# Two Helices on a Mixed Surface: Editing a Minibinder for a Rubrerythrin-Domain Protein

The target is a rubrerythrin diiron-binding domain-containing protein from an unclassified Nitrospirota bacterium. Its binding site poses a mixed chemical problem. Much of it is greasy: Phe5, Ile8, Leu12, Leu38, Phe41, Phe42 and Leu56 all invite hydrophobic packing. Threaded among them are groups that carry charge or form hydrogen bonds, including Glu19, Glu28, Lys32, Glu49, His52 and Lys66. A binder has to cover the first kind without stranding the second.

The binder is a 69-residue minibinder that meets this surface with two helices. Structures and outcomes alike are computed, estimated from predicted interfaces and their scores; nothing here has been measured.

Target sequence: MRSGFAAILKTLNLNLDMEKNALRIYREFAEKVMDKGLKDFFVKLAKAESGHINALANVVRMINEKTFDVSFFCPVCGWRINFGKDPHVGDATRCRMCGVSFELTEENGDFNFKRIS

Starting binder sequence: VAELFRRMAAQHKAGFIAAKRLVRELVPDRALRDEILRRLEALRRVQRRGYRALREIAPELERYLRENQ

Co-folded model of the target and the binder:
Amino acid sequence: MRSGFAAILKTLNLNLDMEKNALRIYREFAEKVMDKGLKDFFVKLAKAESGHINALANVVRMINEKTFDVSFFCPVCGWRINFGKDPHVGDATRCRMCGVSFELTEENGDFNFKRIS
Amino acid sequence: VAELFRRMAAQHKAGFIAAKRLVRELVPDRALRDEILRRLEALRRVQRRGYRALREIAPELERYLRENQ
Repeated sequence: MRSGFAAILKTLNLNLDMEKNALRIYREFAEKVMDKGLKDFFVKLAKAESGHINALANVVRMINEKTFDVSFFCPVCGWRINFGKDPHVGDATRCRMCGVSFELTEENGDFNFKRIS
Repeated sequence: VAELFRRMAAQHKAGFIAAKRLVRELVPDRALRDEILRRLEALRRVQRRGYRALREIAPELERYLRENQ
């Protein structure tokens, strides 16, 4: 089931926000307490939250890199034409339904495509 | 991925327990001490819910990452 990825990403992003908030709070506590050892302890907790932020961000990146293909609807027949992940301008693909070929292009920083057959 | 989320939850719990103990021992101002303890408890509640949610999605996330490896 692929429709669950929005829920997975939402959960991961909510936890990222939670970890960022915890980081901010621990830094605030480190500033407010007077005891040097306790300051260092809250700094240590903040560093741990930074590690958790990085770990969660990496998971989100892995999902995004595997989930987001560059694709369009074929203007001839409506079937999906897919240039895949991380494509380059000039890559060609063929509509599997109608056989018409297309080339990936770029306009104003966005991917586009043109018919070549 | 489930192990990562489990380890993060364990680190938070351990840090929370130690933080409460040290704040009670080392913050002499009662108003500040009580404020920090209240905010730590509120933060812990949110963290527990967050890690529960992460644990719940972990099986599907692991399957997805394996299939697209």

Each design below makes one change to the parent sequence, meaning the best version so far.

## The tail of helix 2

The first design is Glu67Asp, near the binder's C-terminus. Glu67 has no lasting contact with the target. Computed binding is essentially unchanged, so the parent sequence stays. Asp67 makes no lasting contact either. The change keeps the negative charge and shortens the side chain, which probably matters little at a position that isn't engaged.

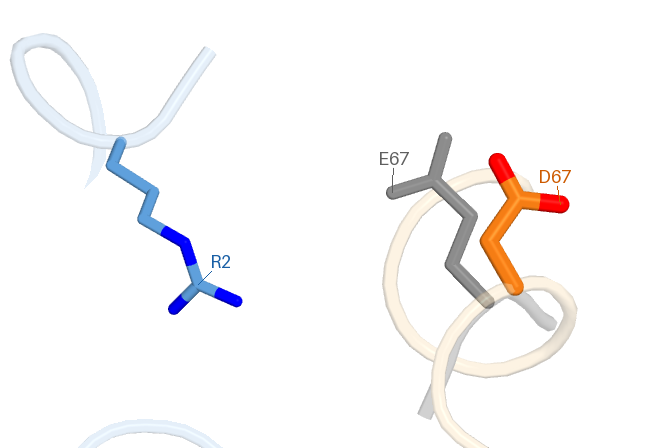
Close-up of Glu67Asp near target Arg2, with the old side chain in gray, the new one in orange and the target's residue in blue. In every panel, a dashed line is a polar contact in that particular model; the text goes by what most predictions agree on, which may be fewer bonds.

Glu67Asn removes the charge at the same position, again starting from a residue without a steady partner. The change is predicted to be tolerated, with no real gain, and it is not kept. Asn67 also finds no lasting contact. Together, the two designs suggest that neither charge nor length counts for much here.

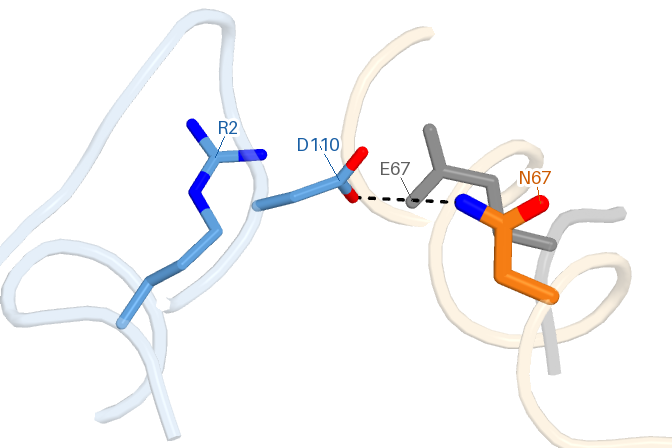
Close-up of Glu67Asn, with target residues Arg2 and Asp110 drawn.

Tyr64Leu sits one helical turn earlier, where Tyr64 packs against the target's Phe5, Ile63 and Lys66. The design is superior by the score, and Leu64 joins the parent sequence. Leu64 keeps only the Phe5 contact. Nearby, binder Leu61 gains packing on target Ile8, while Glu60 loses its contact there and Asn68 loses a backbone hydrogen bond to Lys66. The contact list alone doesn't explain the gain; one plausible reason is that leucine suits a greasy neighbor like Phe5 without bringing a hydroxyl group along.

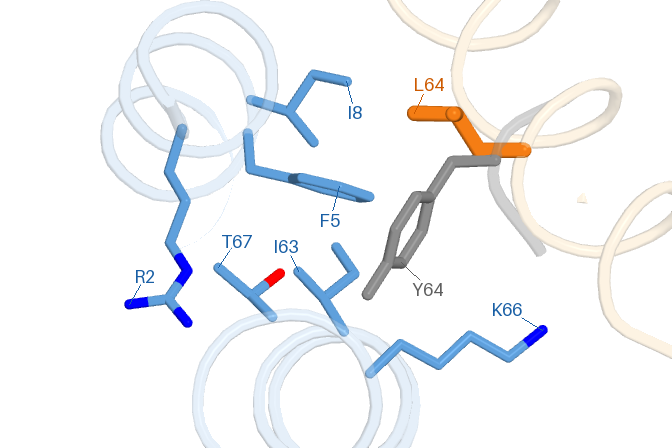
Close-up of Tyr64Leu, with target residues Phe5, Ile8, Ile63 and Lys66 among those drawn.

## The far end of helix 1

Leu26 lies toward the end of the binder's first helix, packing on target Asp35 and Leu38. Leu26His replaces it with a more polar ring. Computed binding holds level, and the parent sequence is retained. His26 still packs on Asp35 but loses Leu38. A polar side chain may be acceptable because the acidic Asp35 offsets the lost greasy contact.

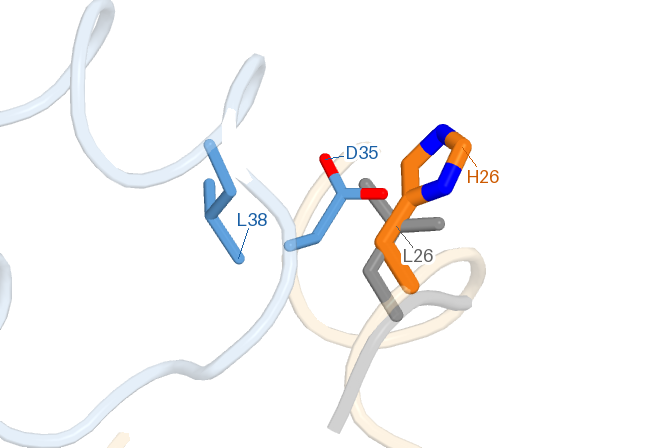
Close-up of Leu26His, with target residues Asp35 and Leu38 drawn.

Leu26Pro tests the same spot, and the same two contacts, with a very different residue. This change is predicted to be damaging and is dropped. Pro26, like His26, keeps Asp35 and loses Leu38, so that loss cannot be the whole story. Proline disrupts helices, which is the likelier cause. Elsewhere, Glu60 gains a contact with target Ile8, and binder Phe5 loses target Leu56.

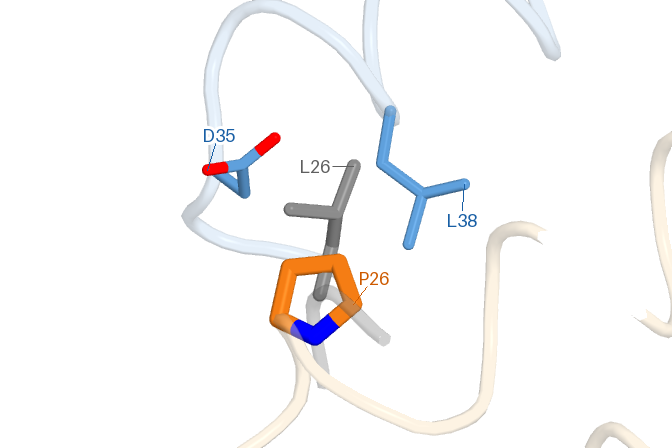
Close-up of Leu26Pro, with the old binder laid onto the new pose and target residues Asp35 and Leu38 drawn.

Val23Phe enlarges a side chain that packs on the target's Leu38 and Phe42. Computed binding goes down sharply, and Val23 stays. Phe23 touches the same two residues, so no lost contact accounts for the drop. The added bulk probably fits poorly in the space that valine fills.

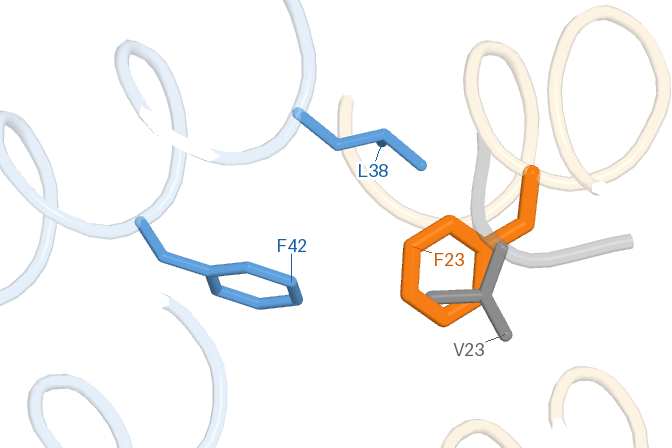
Close-up of Val23Phe, with target residues Leu38 and Phe42 drawn.

## The start of helix 1 and the middle of helix 2

Phe5Tyr adds a single hydroxyl group near the binder's N-terminus, where Phe5 packs on target Leu56. The design is inferior by the score, and the parent sequence is unchanged. Tyr5 has only fleeting contact with Leu12, Leu56 and Val59 of the target. These partners are all aliphatic, so the new hydroxyl likely has little to gain among them.

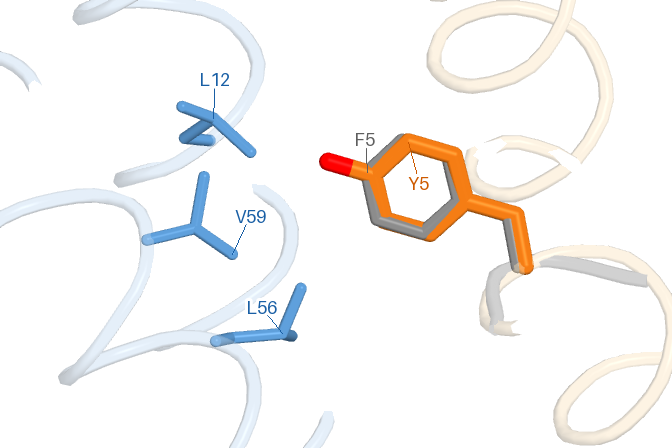
Close-up of Phe5Tyr, with target residues Leu12, Leu56 and Val59 drawn.

On helix 2, Leu43 packs against target Ala22, Ile25 and Tyr26. Leu43Arg puts a long, positively charged side chain there. The calculation calls it about even with the parent sequence, which remains in place. Arg43 keeps Ala22, gives up Ile25 and Tyr26, and forms a salt bridge with target Glu49; Glu60 also gains packing on Ile8. The new charge pairing may roughly repay the lost greasy contact.

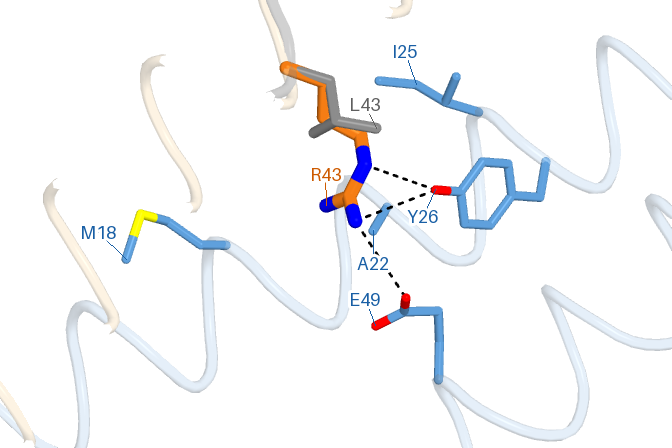
Close-up of Leu43Arg, with the old binder laid onto the new pose and target residues Met18, Ala22, Ile25, Tyr26 and Glu49 drawn.

Met8Lys brings a positive charge to helix 1, where Met8 packs on target His52 and Leu56. It is disfavored by the calculation, so Met8 remains. On paper the new contacts look richer: Lys8 retains both packing partners and adds a salt bridge with Glu19 and a hydrogen bond to His52. A likely reason is that pulling lysine's charge out of water costs more than these interactions return.

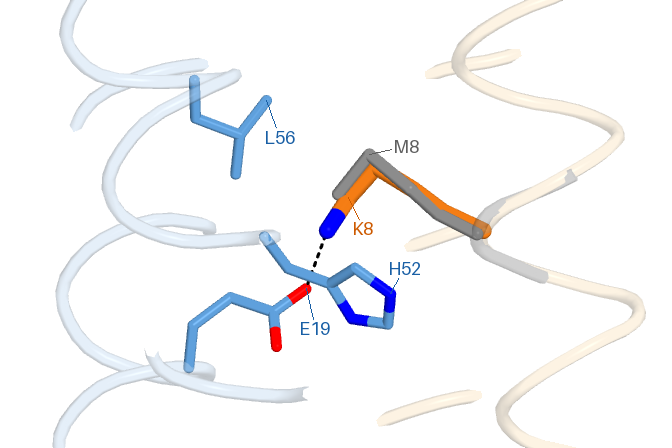
Close-up of Met8Lys, with target residues Glu19, His52 and Leu56 drawn.

Leu43Met returns to the position facing Ala22, Ile25 and Tyr26, this time with another hydrophobic residue. Computed binding barely moves, and leucine is kept. Met43 preserves all three contacts, which fits a swap between side chains of similar size and character. Glu60 gains target Ile8 while binder Phe5 loses Leu56, so losing that Phe5 contact need not be costly in itself.

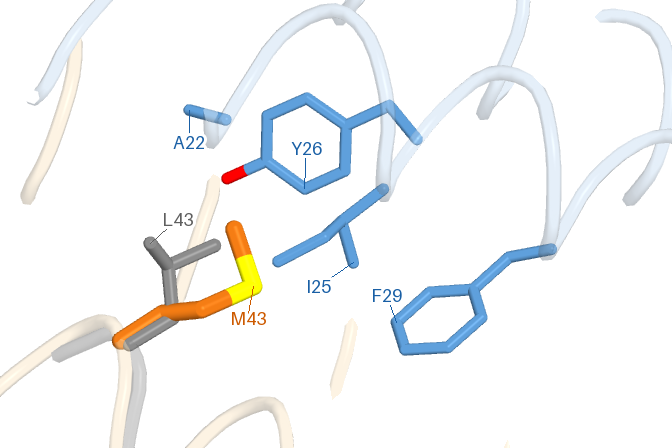
Close-up of Leu43Met, with target residues Ala22, Ile25, Tyr26 and Phe29 drawn.

## The opening turns of helix 2

Leu32Phe enlarges the residue that packs on target Lys32 at the start of the second helix. The change is predicted to be damaging, and the parent sequence carries on. Phe32 holds on to Lys32 and adds Val33, while binder Phe5 loses its contact with Leu56. The contacts don't clearly explain the result; the larger, rigid ring may simply fit less well.

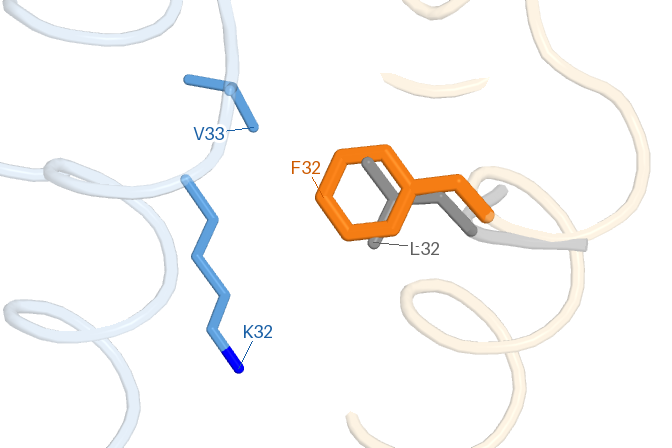
Close-up of Leu32Phe, with target residues Lys32 and Val33 drawn.

Ile36Thr, about one turn along, swaps a greasy side chain for a smaller, more polar one. Ile36 packs on the target's Phe29. Computed binding goes down, and isoleucine stays. Thr36 still reaches Phe29, though Ala19 on helix 1 loses its contact with Phe41. Threonine probably offers this aromatic partner less hydrophobic surface.

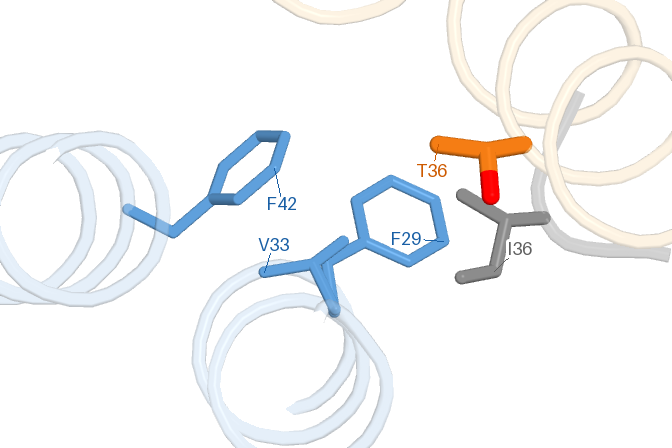
Close-up of Ile36Thr, with target residues Phe29, Val33 and Phe42 drawn.

Leu40Ala trims another residue that packs on Phe29. The change is tolerated by the calculation but brings no advantage, so it is not adopted. Ala40 makes only marginal contact with Phe29. Other binder side chains, Ile36 and Arg39, also cover that ring, which may be why the loss is affordable.

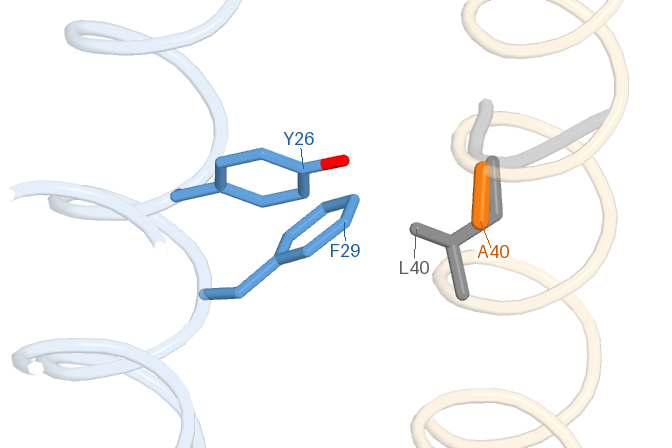
Close-up of Leu40Ala, with target residues Tyr26 and Phe29 drawn.

## Across both helices

Leu22Lys places a charged side chain on helix 1, where Leu22 packs on target Phe41 in the current parent. This design is predicted to be advantageous, and Lys22 is carried forward. Lys22 packs on both Leu38 and Phe41. Lysine has a long hydrocarbon stretch that could cover greasy residues while its charged end remains in water.

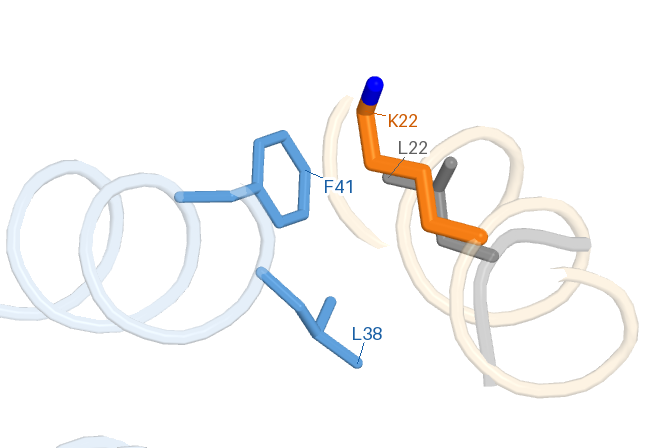
Close-up of Leu22Lys, with target residues Leu38 and Phe41 drawn.

Met8Leu revisits the residue facing target His52 and Leu56, now with a purely hydrophobic replacement. It scores below the parent sequence, and Met8 is retained again. Leu8 touches the same two residues. Farther away, Leu54 gains Leu12, while Ile57 loses Leu12 and Asn68 loses Lys66. Methionine's longer, more flexible side chain may suit the spot better than branched leucine.

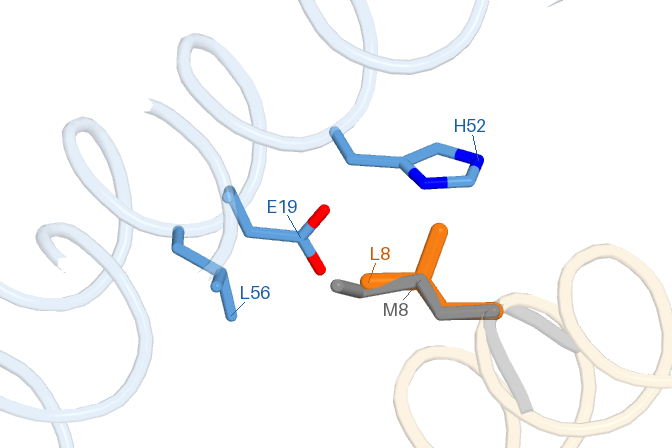
Close-up of Met8Leu, with target residues Glu19, His52 and Leu56 drawn.

Val46Glu puts a negative charge on helix 2, at a residue that packs on target Met18. Computed binding stays about where it was, and valine remains. Glu46 has only slight contact with Met18 and Asn21. The position seems to contribute modestly, perhaps because neighboring Gln47 and Tyr51 also pack on Met18.

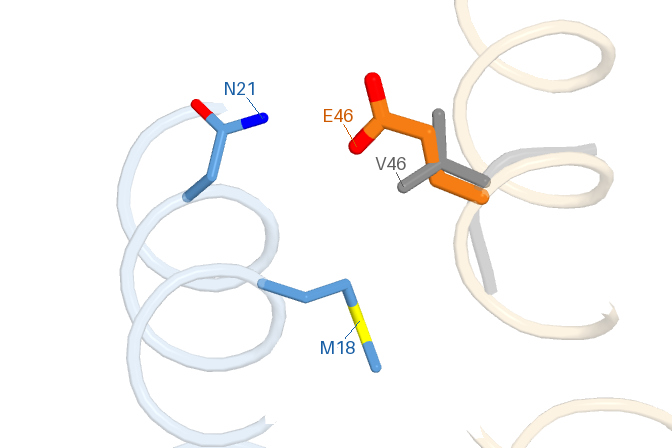
Close-up of Val46Glu, with target residues Met18 and Asn21 drawn.

His12Ala strips away a well-connected side chain: His12 hydrogen-bonds to target Glu19, Glu49 and His52, and packs on His52. The design is favored by the calculation, and Ala12 enters the parent sequence. Ala12 itself has no steady target contact. Tyr51 gains a hydrogen bond to His52, while Gln11 loses its packing there. One possible reading is that histidine's hydrogen bonds did not repay the cost of drying out so many polar groups.

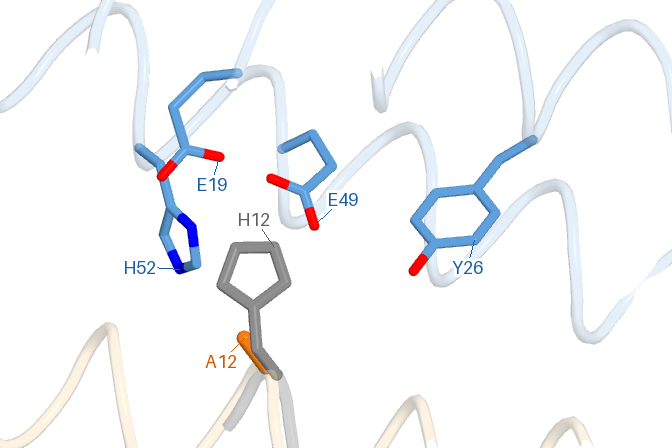
Close-up of His12Ala, with target residues Glu19, Tyr26, Glu49 and His52 drawn.

## The assembled complex

The best design combines Tyr64Leu, Leu22Lys and His12Ala, and its computed binding is far better than that of the starting binder.

Final binder sequence: VAELFRRMAAQAKAGFIAAKRKVRELVPDRALRDEILRRLEALRRVQRRGYRALREIAPELERLLRENQ

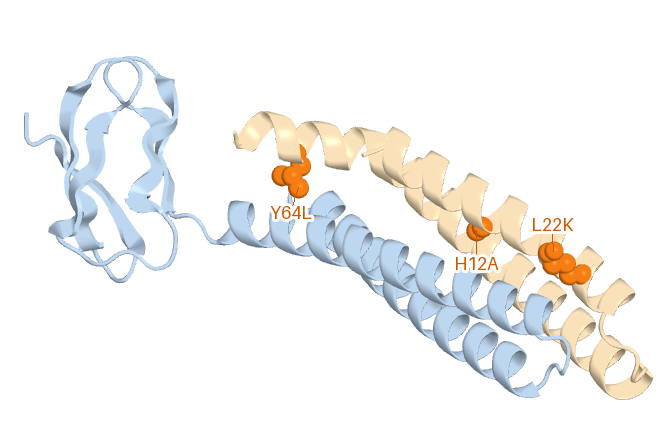
The whole final complex, with the target in pale blue, the binder in pale orange and the side chains that differ from the start shown as orange spheres.

## What this target wants from a binder

The predictions favor a hydrophobic core with selective polar contacts. On helix 1, they favor methionine at position 8, facing His52 and Leu56; both lysine and leucine score worse. Position 23 favors compact valine over phenylalanine beside Leu38 and Phe42. Position 5 prefers phenylalanine to tyrosine, though its contact with Leu56 comes and goes between models. Lysine works well at position 22, against Leu38 and Phe41, so a greasy patch doesn't always demand a greasy residue.

On helix 2, leucine at position 32 and isoleucine at position 36 are the better choices against Lys32 and Phe29. Leucine at position 64 suits the area around Phe5. Positions 40, 43, 46 and 67 are more forgiving, at least for the changes tried.

The predictions advise against proline at position 26, where histidine is tolerated, and against extra bulk at positions 23 and 32. They also caution against counting polar contacts as automatic gains: Lys8 adds them and scores worse, while Ala12 removes them and scores better.